Scientist: The target is a cyclase/dehydrase from Nitrososphaerota, and the binder is a 63-residue minibinder.

Target sequence: MNNFTLKRHSVLSQEQIFAISTDVKNFHLIMPDYFKSLDIIKQNNNEKIVYEKISFLGIPMKIKTRHVIKHPNIHEVHIFSGPTKGTRFIESYVKSGNGTIVTIDVHLNFNGILKLFSFLKSFVAKKMSQTMDDFIISAEKFHLSGTIQS

Starting binder: DEVREAFLRYARSGDEDDFDEFKRKFREEYERQKDEDDWDDDEEWLDSIFKLFKLIAAQLRRQ

This is the structural model for those sequences.
Amino acid sequence: MNNFTLKRHSVLSQEQIFAISTDVKNFHLIMPDYFKSLDIIKQNNNEKIVYEKISFLGIPMKIKTRHVIKHPNIHEVHIFSGPTKGTRFIESYVKSGNGTIVTIDVHLNFNGILKLFSFLKSFVAKKMSQTMDDFIISAEKFHLSGTIQS
Amino acid sequence: DEVREAFLRYARSGDEDDFDEFKRKFREEYERQKDEDDWDDDEEWLDSIFKLFKLIAAQLRRQ
Repeated sequence: MNNFTLKRHSVLSQEQIFAISTDVKNFHLIMPDYFKSLDIIKQNNNEKIVYEKISFLGIPMKIKTRHVIKHPNIHEVHIFSGPTKGTRFIESYVKSGNGTIVTIDVHLNFNGILKLFSFLKSFVAKKMSQTMDDFIISAEKFHLSGTIQS
Repeated sequence: DEVREAFLRYARSGDEDDFDEFKRKFREEYERQKDEDDWDDDEEWLDSIFKLFKLIAAQLRRQ
């Protein structure tokens, strides 16, 4: 059971938006107000372990994430450190007409002492949803402002 | 529980003394529950989480 589902239509082709949304090293260019730095600590064929410095609601935070890229259309992000360890984002990119339907299922987990504050999950999830929506919009702008040649 | 109620008191009052009391109770419970094996930097994490709780409390007061 997830906390919420974000569903957005993108004008980009499925291949375009999926490539941008899974190219972790460029996230700081796409949304620099949120992604301050991303260091790939370890990677293999379809996984990347990333140390992320982010600004959530203007507050600096450090998290470790495991990105699982399932070609051609699934991107999973699992938080495995910090106060929301166990949180996961399941992203689906499905062709729809001239563009793509992006569906993100968010499973927010509060760990340890934060379990006492489960009543705040919907507020936190709403703010996460706004950030993800902004990312999709920014990814479209990133593509439209620069042509992907490779 | 005492930690949650301390937060809610601060969320209603906006009083910095209430926030200090919330932080004190939160630290006590955090130390009781934490797993040594998961630890990197308690103080950095606590600083960030307290800033986040303060922002959340402010948002709740605006409603």

What is the site like?

Colleague: It is mostly hydrophobic. The target offers a helical patch from Ile113 to Val124, a strand from Ile59 to Lys62, and a loop bearing Gly82, Pro83 and Lys85. All the structures and binding effects we discuss are computed, not measured.

Scientist: What does L8I do in the binder's first helix?

Colleague: Predicted stability is about the same. Leu8 touches target Phe119, whereas isoleucine finds no lasting partner, so that contact seems dispensable. The starting sequence remains our working design, the best so far and the basis for each mutant.

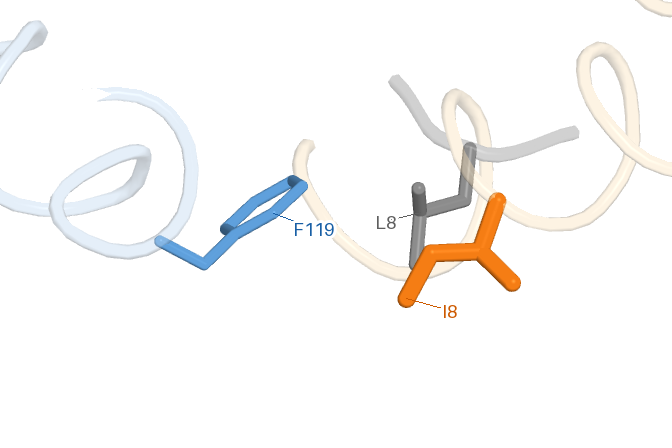
L8I beside target Phe119, with the old side chain gray, the new one orange and target residues blue. Dashes in these pictures mark polar contacts in a single prediction; only those that persist from model to model count as bonds in the text.

Scientist: And F22Q, in the second helix?

Colleague: It is predicted to destabilize the complex, so Phe22 stays. Its ring rests against target Phe117, which a polar amide probably suits less well. The mutant cannot be placed reliably, so its contacts are unknown.

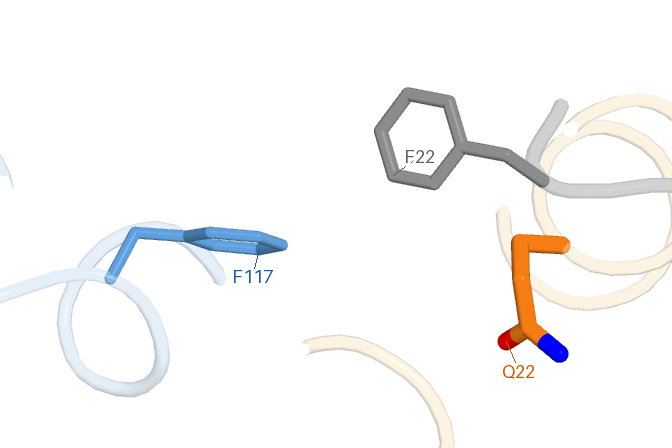
F22Q overlaid on the earlier design's pose, with target Phe117.

Scientist: What about W45H, in the third helix?

Colleague: This substitution is predicted to stabilize the complex, and it joins the working design. Tryptophan leans on target Pro83, while histidine hydrogen-bonds to the backbone of target Lys62. A smaller, polar ring may fit better between the target's strand and loop.

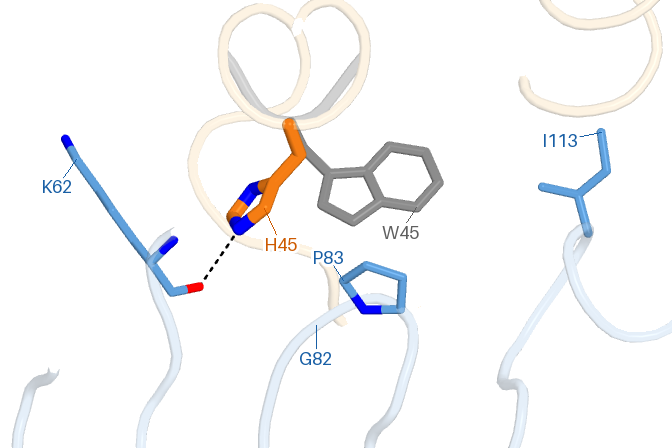
W45H with target Lys62, Gly82, Pro83 and Ile113.

Scientist: Suppose that helix takes H45Y+F53M+I56V.

Colleague: Together they are predicted to destabilize the complex, and none is kept. Tyr45 trades the backbone hydrogen bond for contact with target Ile59. Met53 retains target Phe117 and Leu120 but loses Leu114, and the shorter Val56 retains target Phe123 but loses Leu120. The binder also shifts, and its Asp40 loses a salt bridge to target Lys64. No single substitution can be blamed.

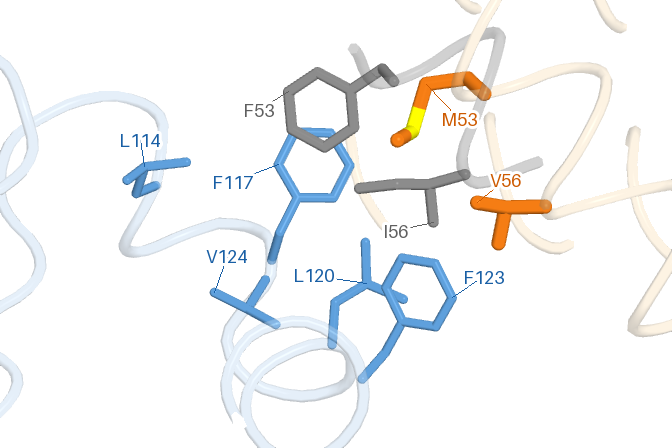
F53M+I56V with target Leu114, Phe117, Leu120, Phe123 and Val124.

Scientist: How does W39Y fare, in the loop before the third helix?

Colleague: The prediction is a less stable complex. Binder Trp39 spans target Gly82, Pro83, Ile113 and Leu114, while tyrosine holds no steady contact. The broad indole seems to bridge the target's loop and helical patch in a way the smaller ring cannot, so tryptophan stays.

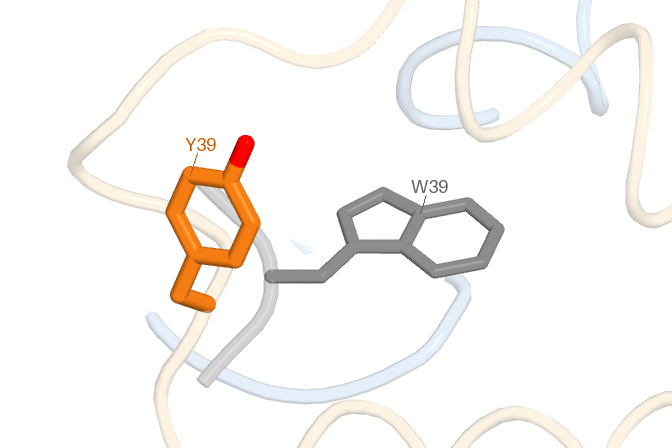
W39Y with the old binder overlaid on the new pose and no target residue near enough to draw.

Scientist: What does F53L do in the third helix?

Colleague: It is predicted to stabilize the complex and is carried forward. Phenylalanine reaches target Leu114, Phe117 and Leu120, whereas leucine keeps only Phe117. Binder Gln33 also loses its hydrogen bond to the backbone of target Ile113. These losses don't explain the gain, though a compact hydrophobic side chain may be easier to accommodate.

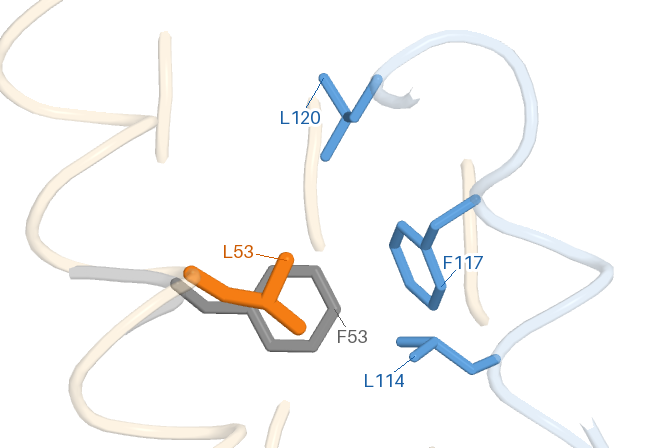
F53L with target Leu114, Phe117 and Leu120.

Scientist: And F7Y+F26K+E29L, across the first two helices?

Colleague: That mutant is predicted to destabilize the complex greatly, and it is dropped. Tyr7 keeps target Phe117 and Phe119 but loses Leu120. Lys26 keeps target Ile113 but loses Phe117. Leu29 only grazes target Ile113 and Leu116, where glutamate rests against Ile113. Bringing a hydroxyl and a charge onto a hydrophobic patch may be costly, but their effects aren't separated.

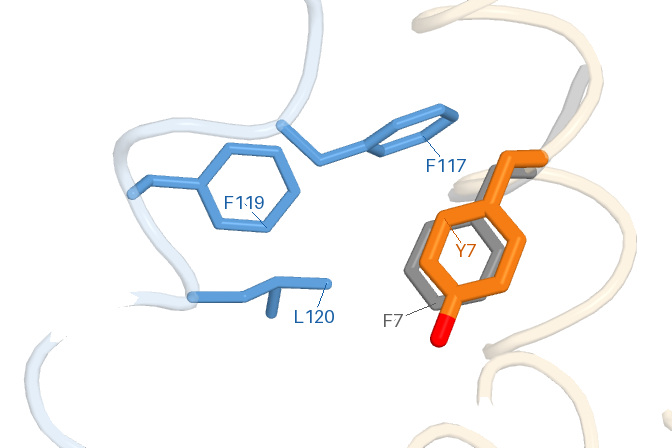
F7Y with target Phe117, Phe119 and Leu120.

Scientist: What happens with D37H, in the binder's loop?

Colleague: Predicted stability hardly moves. Aspartate has no steady partner, and histidine reaches target Gly112. Touching a glycine probably buries little surface, and the working design keeps Asp37.

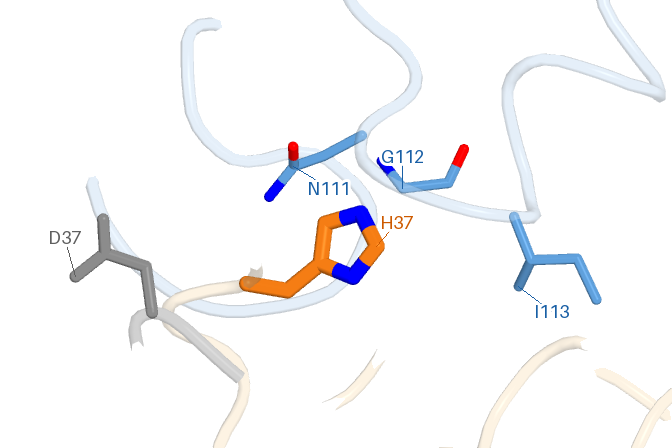
D37H with target Asn111, Gly112 and Ile113.

Scientist: How about F26W, in the second helix?

Colleague: It is predicted to destabilize the complex and isn't adopted. Tryptophan adds target Leu114 to the existing Ile113 and Phe117 contacts. However, binder Trp39 loses target Gly82, and binder Asp40 loses its salt bridge to target Lys64. The extra bulk may disturb the fit elsewhere.

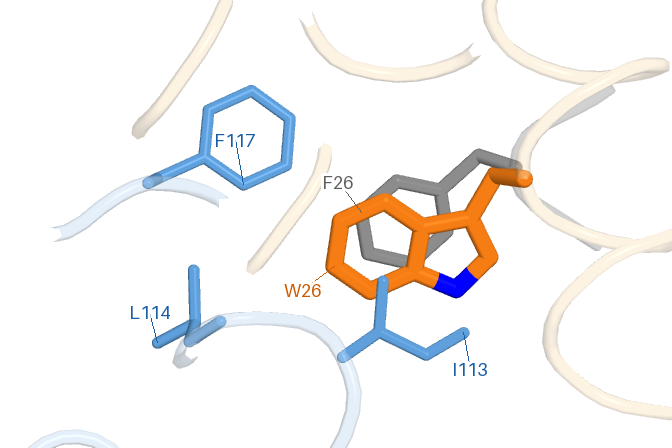
F26W with target Ile113, Leu114 and Phe117.

Scientist: And Y30H, a turn further along?

Colleague: It is predicted to be roughly neutral. Either ring lies against target Ile113, and binder Gln33 regains its hydrogen bond to that residue's backbone without evident benefit. The working design is unchanged.

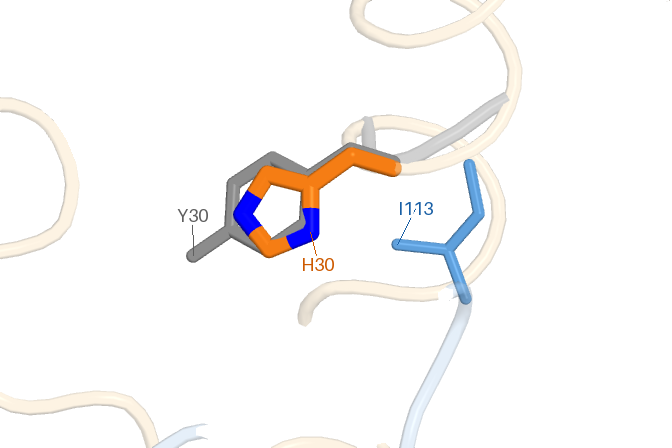
Y30H beside target Ile113.

Scientist: What comes of H45Y+K51V+Q59F, along the third helix?

Colleague: A large destabilization is predicted, so all are left behind. In the working design, His45 now sits against target Gly82 and Pro83, and tyrosine keeps only Pro83. Val51 and Phe59 preserve the contacts with target Ile59 and Phe123, respectively. Binder Trp39 loses target Ile113, and the binder's Asp40 salt bridge goes too. Both mutants containing Tyr45 fare poorly, but neither isolates it.

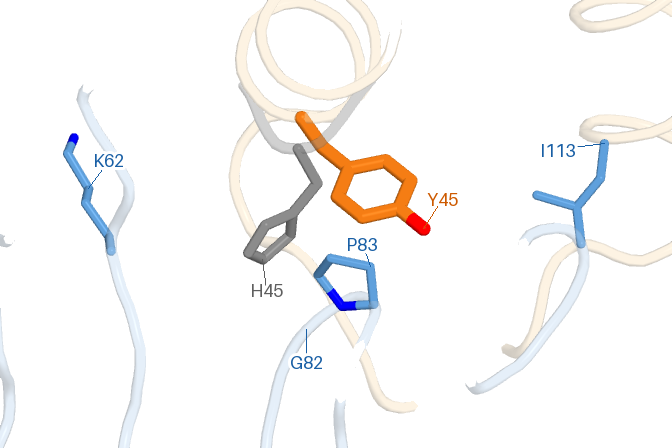
H45Y with target Lys62, Gly82, Pro83 and Ile113.

Scientist: And R4I+F26L+Y30H, in the first two helices?

Colleague: The combination is predicted to stabilize the complex, and all three enter the working design. Arg4 touches only target Phe119, while Ile4 also reaches Leu116 and Phe117. Leu26 keeps target Ile113 and Phe117, and His30 keeps Ile113. Binder Ile49 gains target Ile113, although binder Val3, Leu8 and Glu29 lose contacts. Isoleucine plausibly suits this nonpolar surface better than arginine, but the credit belongs to the set.

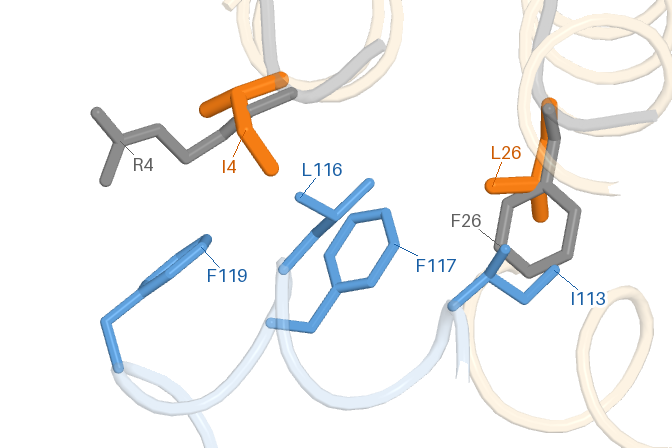
R4I+F26L with target Ile113, Leu116, Phe117 and Phe119.

Scientist: What does D38L do in the loop?

Colleague: It leaves predicted stability about level and isn't kept. The salt bridge to target Lys85 disappears and leucine finds no steady partner, while binder Glu29 regains target Ile113. The bridge may be worth little, as is common when water competes for the charges.

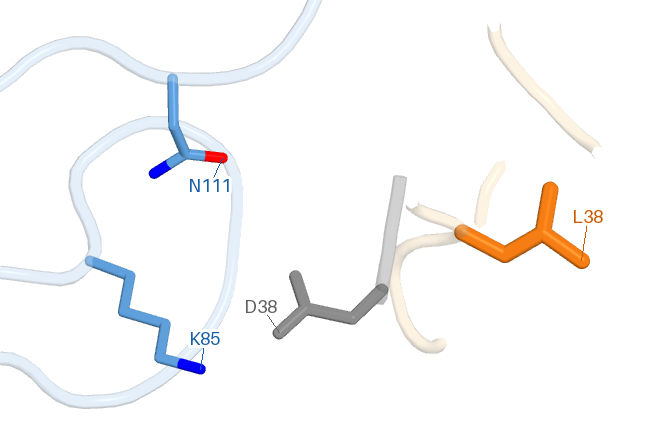
D38L with target Lys85 and Asn111.

Scientist: How about Q33T, in the second helix?

Colleague: No real change is predicted. Binder Gln33 now only brushes target Gly112 and Ile113, and threonine just skims Ile113. The position seems peripheral, and glutamine stays.

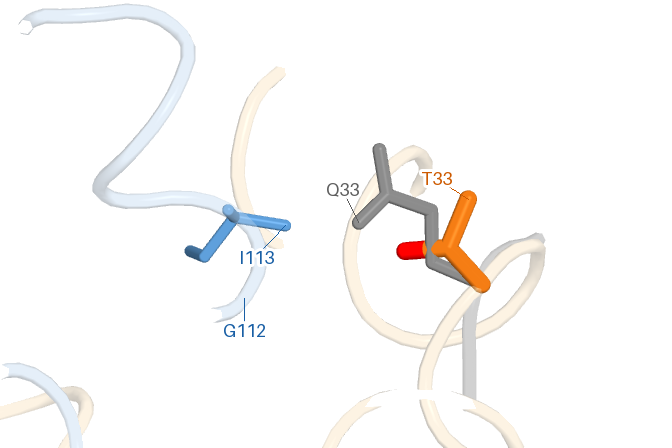
Q33T with target Gly112 and Ile113.

Scientist: And E29W, in the same helix?

Colleague: The complex is predicted to be about as stable, so Glu29 remains. Tryptophan settles against target Ile113 and Leu116, which glutamate only grazes, and binder Asp42 gains contacts with target Gly112 and Ile113. Meanwhile binder Leu26 loses target Phe117, and binder Trp39 loses target Gly82 and Pro83. The gains and losses may cancel.

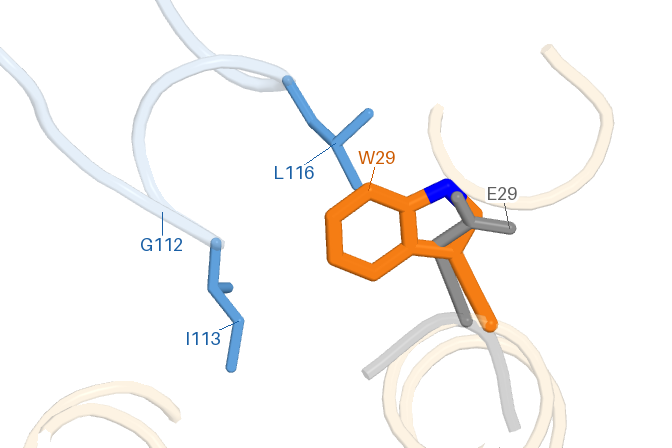
E29W with target Gly112, Ile113 and Leu116.

Scientist: What about E44Q, in the third helix?

Colleague: It is essentially neutral in the predictions. Glutamine still lies along target Lys62 but cannot form glutamate's salt bridge, suggesting that the charge adds little. The working design keeps Glu44.

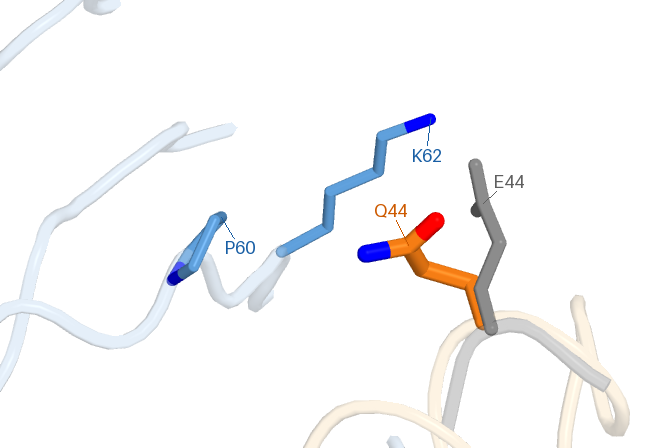
E44Q with target Pro60 and Lys62.

Scientist: How does E5D+I49S+K51A fare, in the first and third helices?

Colleague: It is predicted to destabilize the complex severely and is set aside. Neither residue at binder position 5 steadily touches the target, and Ala51 still meets target Ile59. Ile49 touches target Pro83, Ile113 and Leu114, whereas serine loses Pro83. Binder Val3 and Ile4 also lose contacts with the helical patch. A small polar residue probably suits this hydrophobic spot poorly, though I49S isn't tested alone.

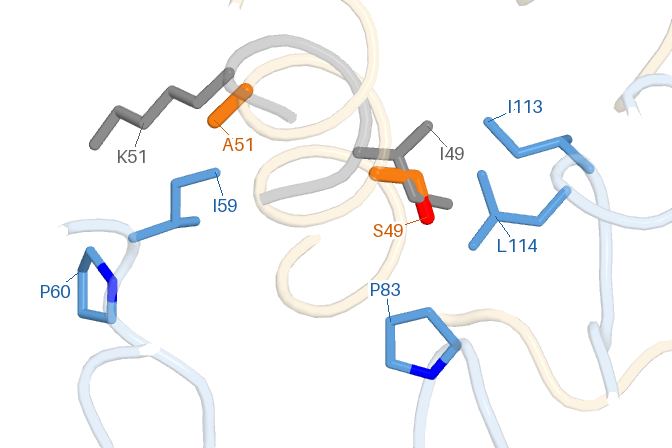
I49S+K51A with target Ile59, Pro60, Pro83, Ile113 and Leu114.

Scientist: And L53Y, in the third helix?

Colleague: A much less stable complex is predicted, so leucine stays. Tyrosine keeps target Phe117, adds Leu116 and hydrogen-bonds to the backbone of Ile113. But the binder shifts, and its Ile4 loses target Leu116 and Phe117. Accommodating the larger ring and its hydroxyl may cost more than the new bond repays.

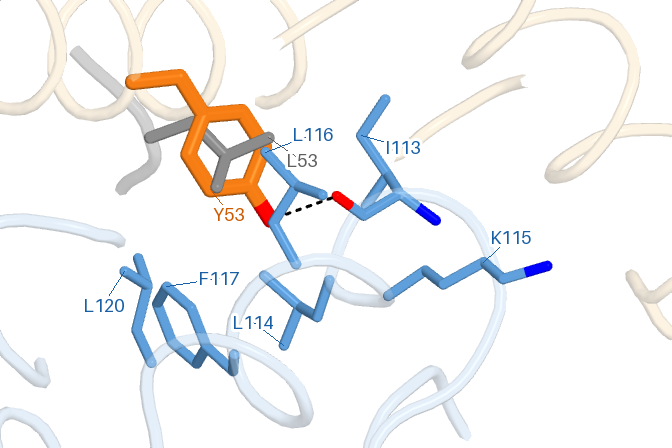
L53Y with target Ile113, Leu114, Lys115, Leu116, Phe117 and Leu120.

Scientist: Which design is best overall?

Colleague: The one carrying R4I+F26L+Y30H+W45H+F53L. Its complex is predicted to be far more stable than the starting one, and its interface is modelled with confidence.

Final binder: DEVIEAFLRYARSGDEDDFDEFKRKLREEHERQKDEDDWDDDEEHLDSIFKLLKLIAAQLRRQ

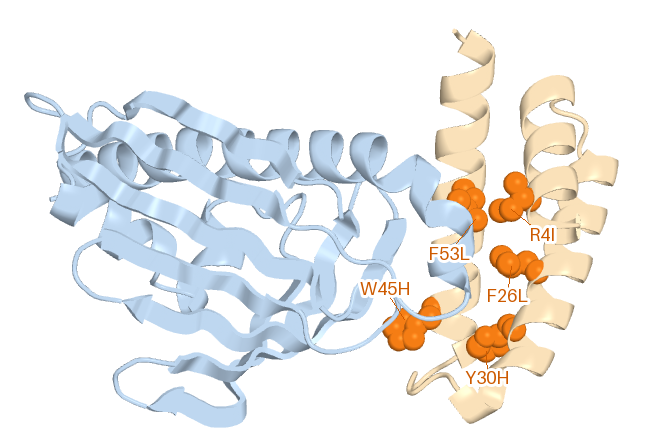
The final complex, with the target pale blue, the binder pale orange and side chains that differ from the start as orange spheres.

Scientist: So what does this target want from a binder?

Colleague: The predictions favor hydrophobic cover for its helical patch, especially target Ile113 and Phe117. Binder Ile4, Phe7, Phe22, Leu26, Ile49, Leu53 and Ile56 cover that patch, while Trp39 and His45 meet the target's loop. Along the strand, binder Ser48 hydrogen-bonds to the backbone of target Pro60 and binder Leu52 meets target Ile59, though neither is varied.

Single substitutions favor phenylalanine over glutamine at binder position 22, tryptophan over tyrosine at 39, histidine over tryptophan at 45, and leucine over phenylalanine or tyrosine at 53. The salt bridges from binder positions 38 and 44 each seem optional. The predictions argue against oversized rings at 26 and 53 and, less directly, against tyrosine at 45 or added polarity at 7, 26 and 49. They favor side chains that fit without displacing their neighbors over those that simply touch more of the target.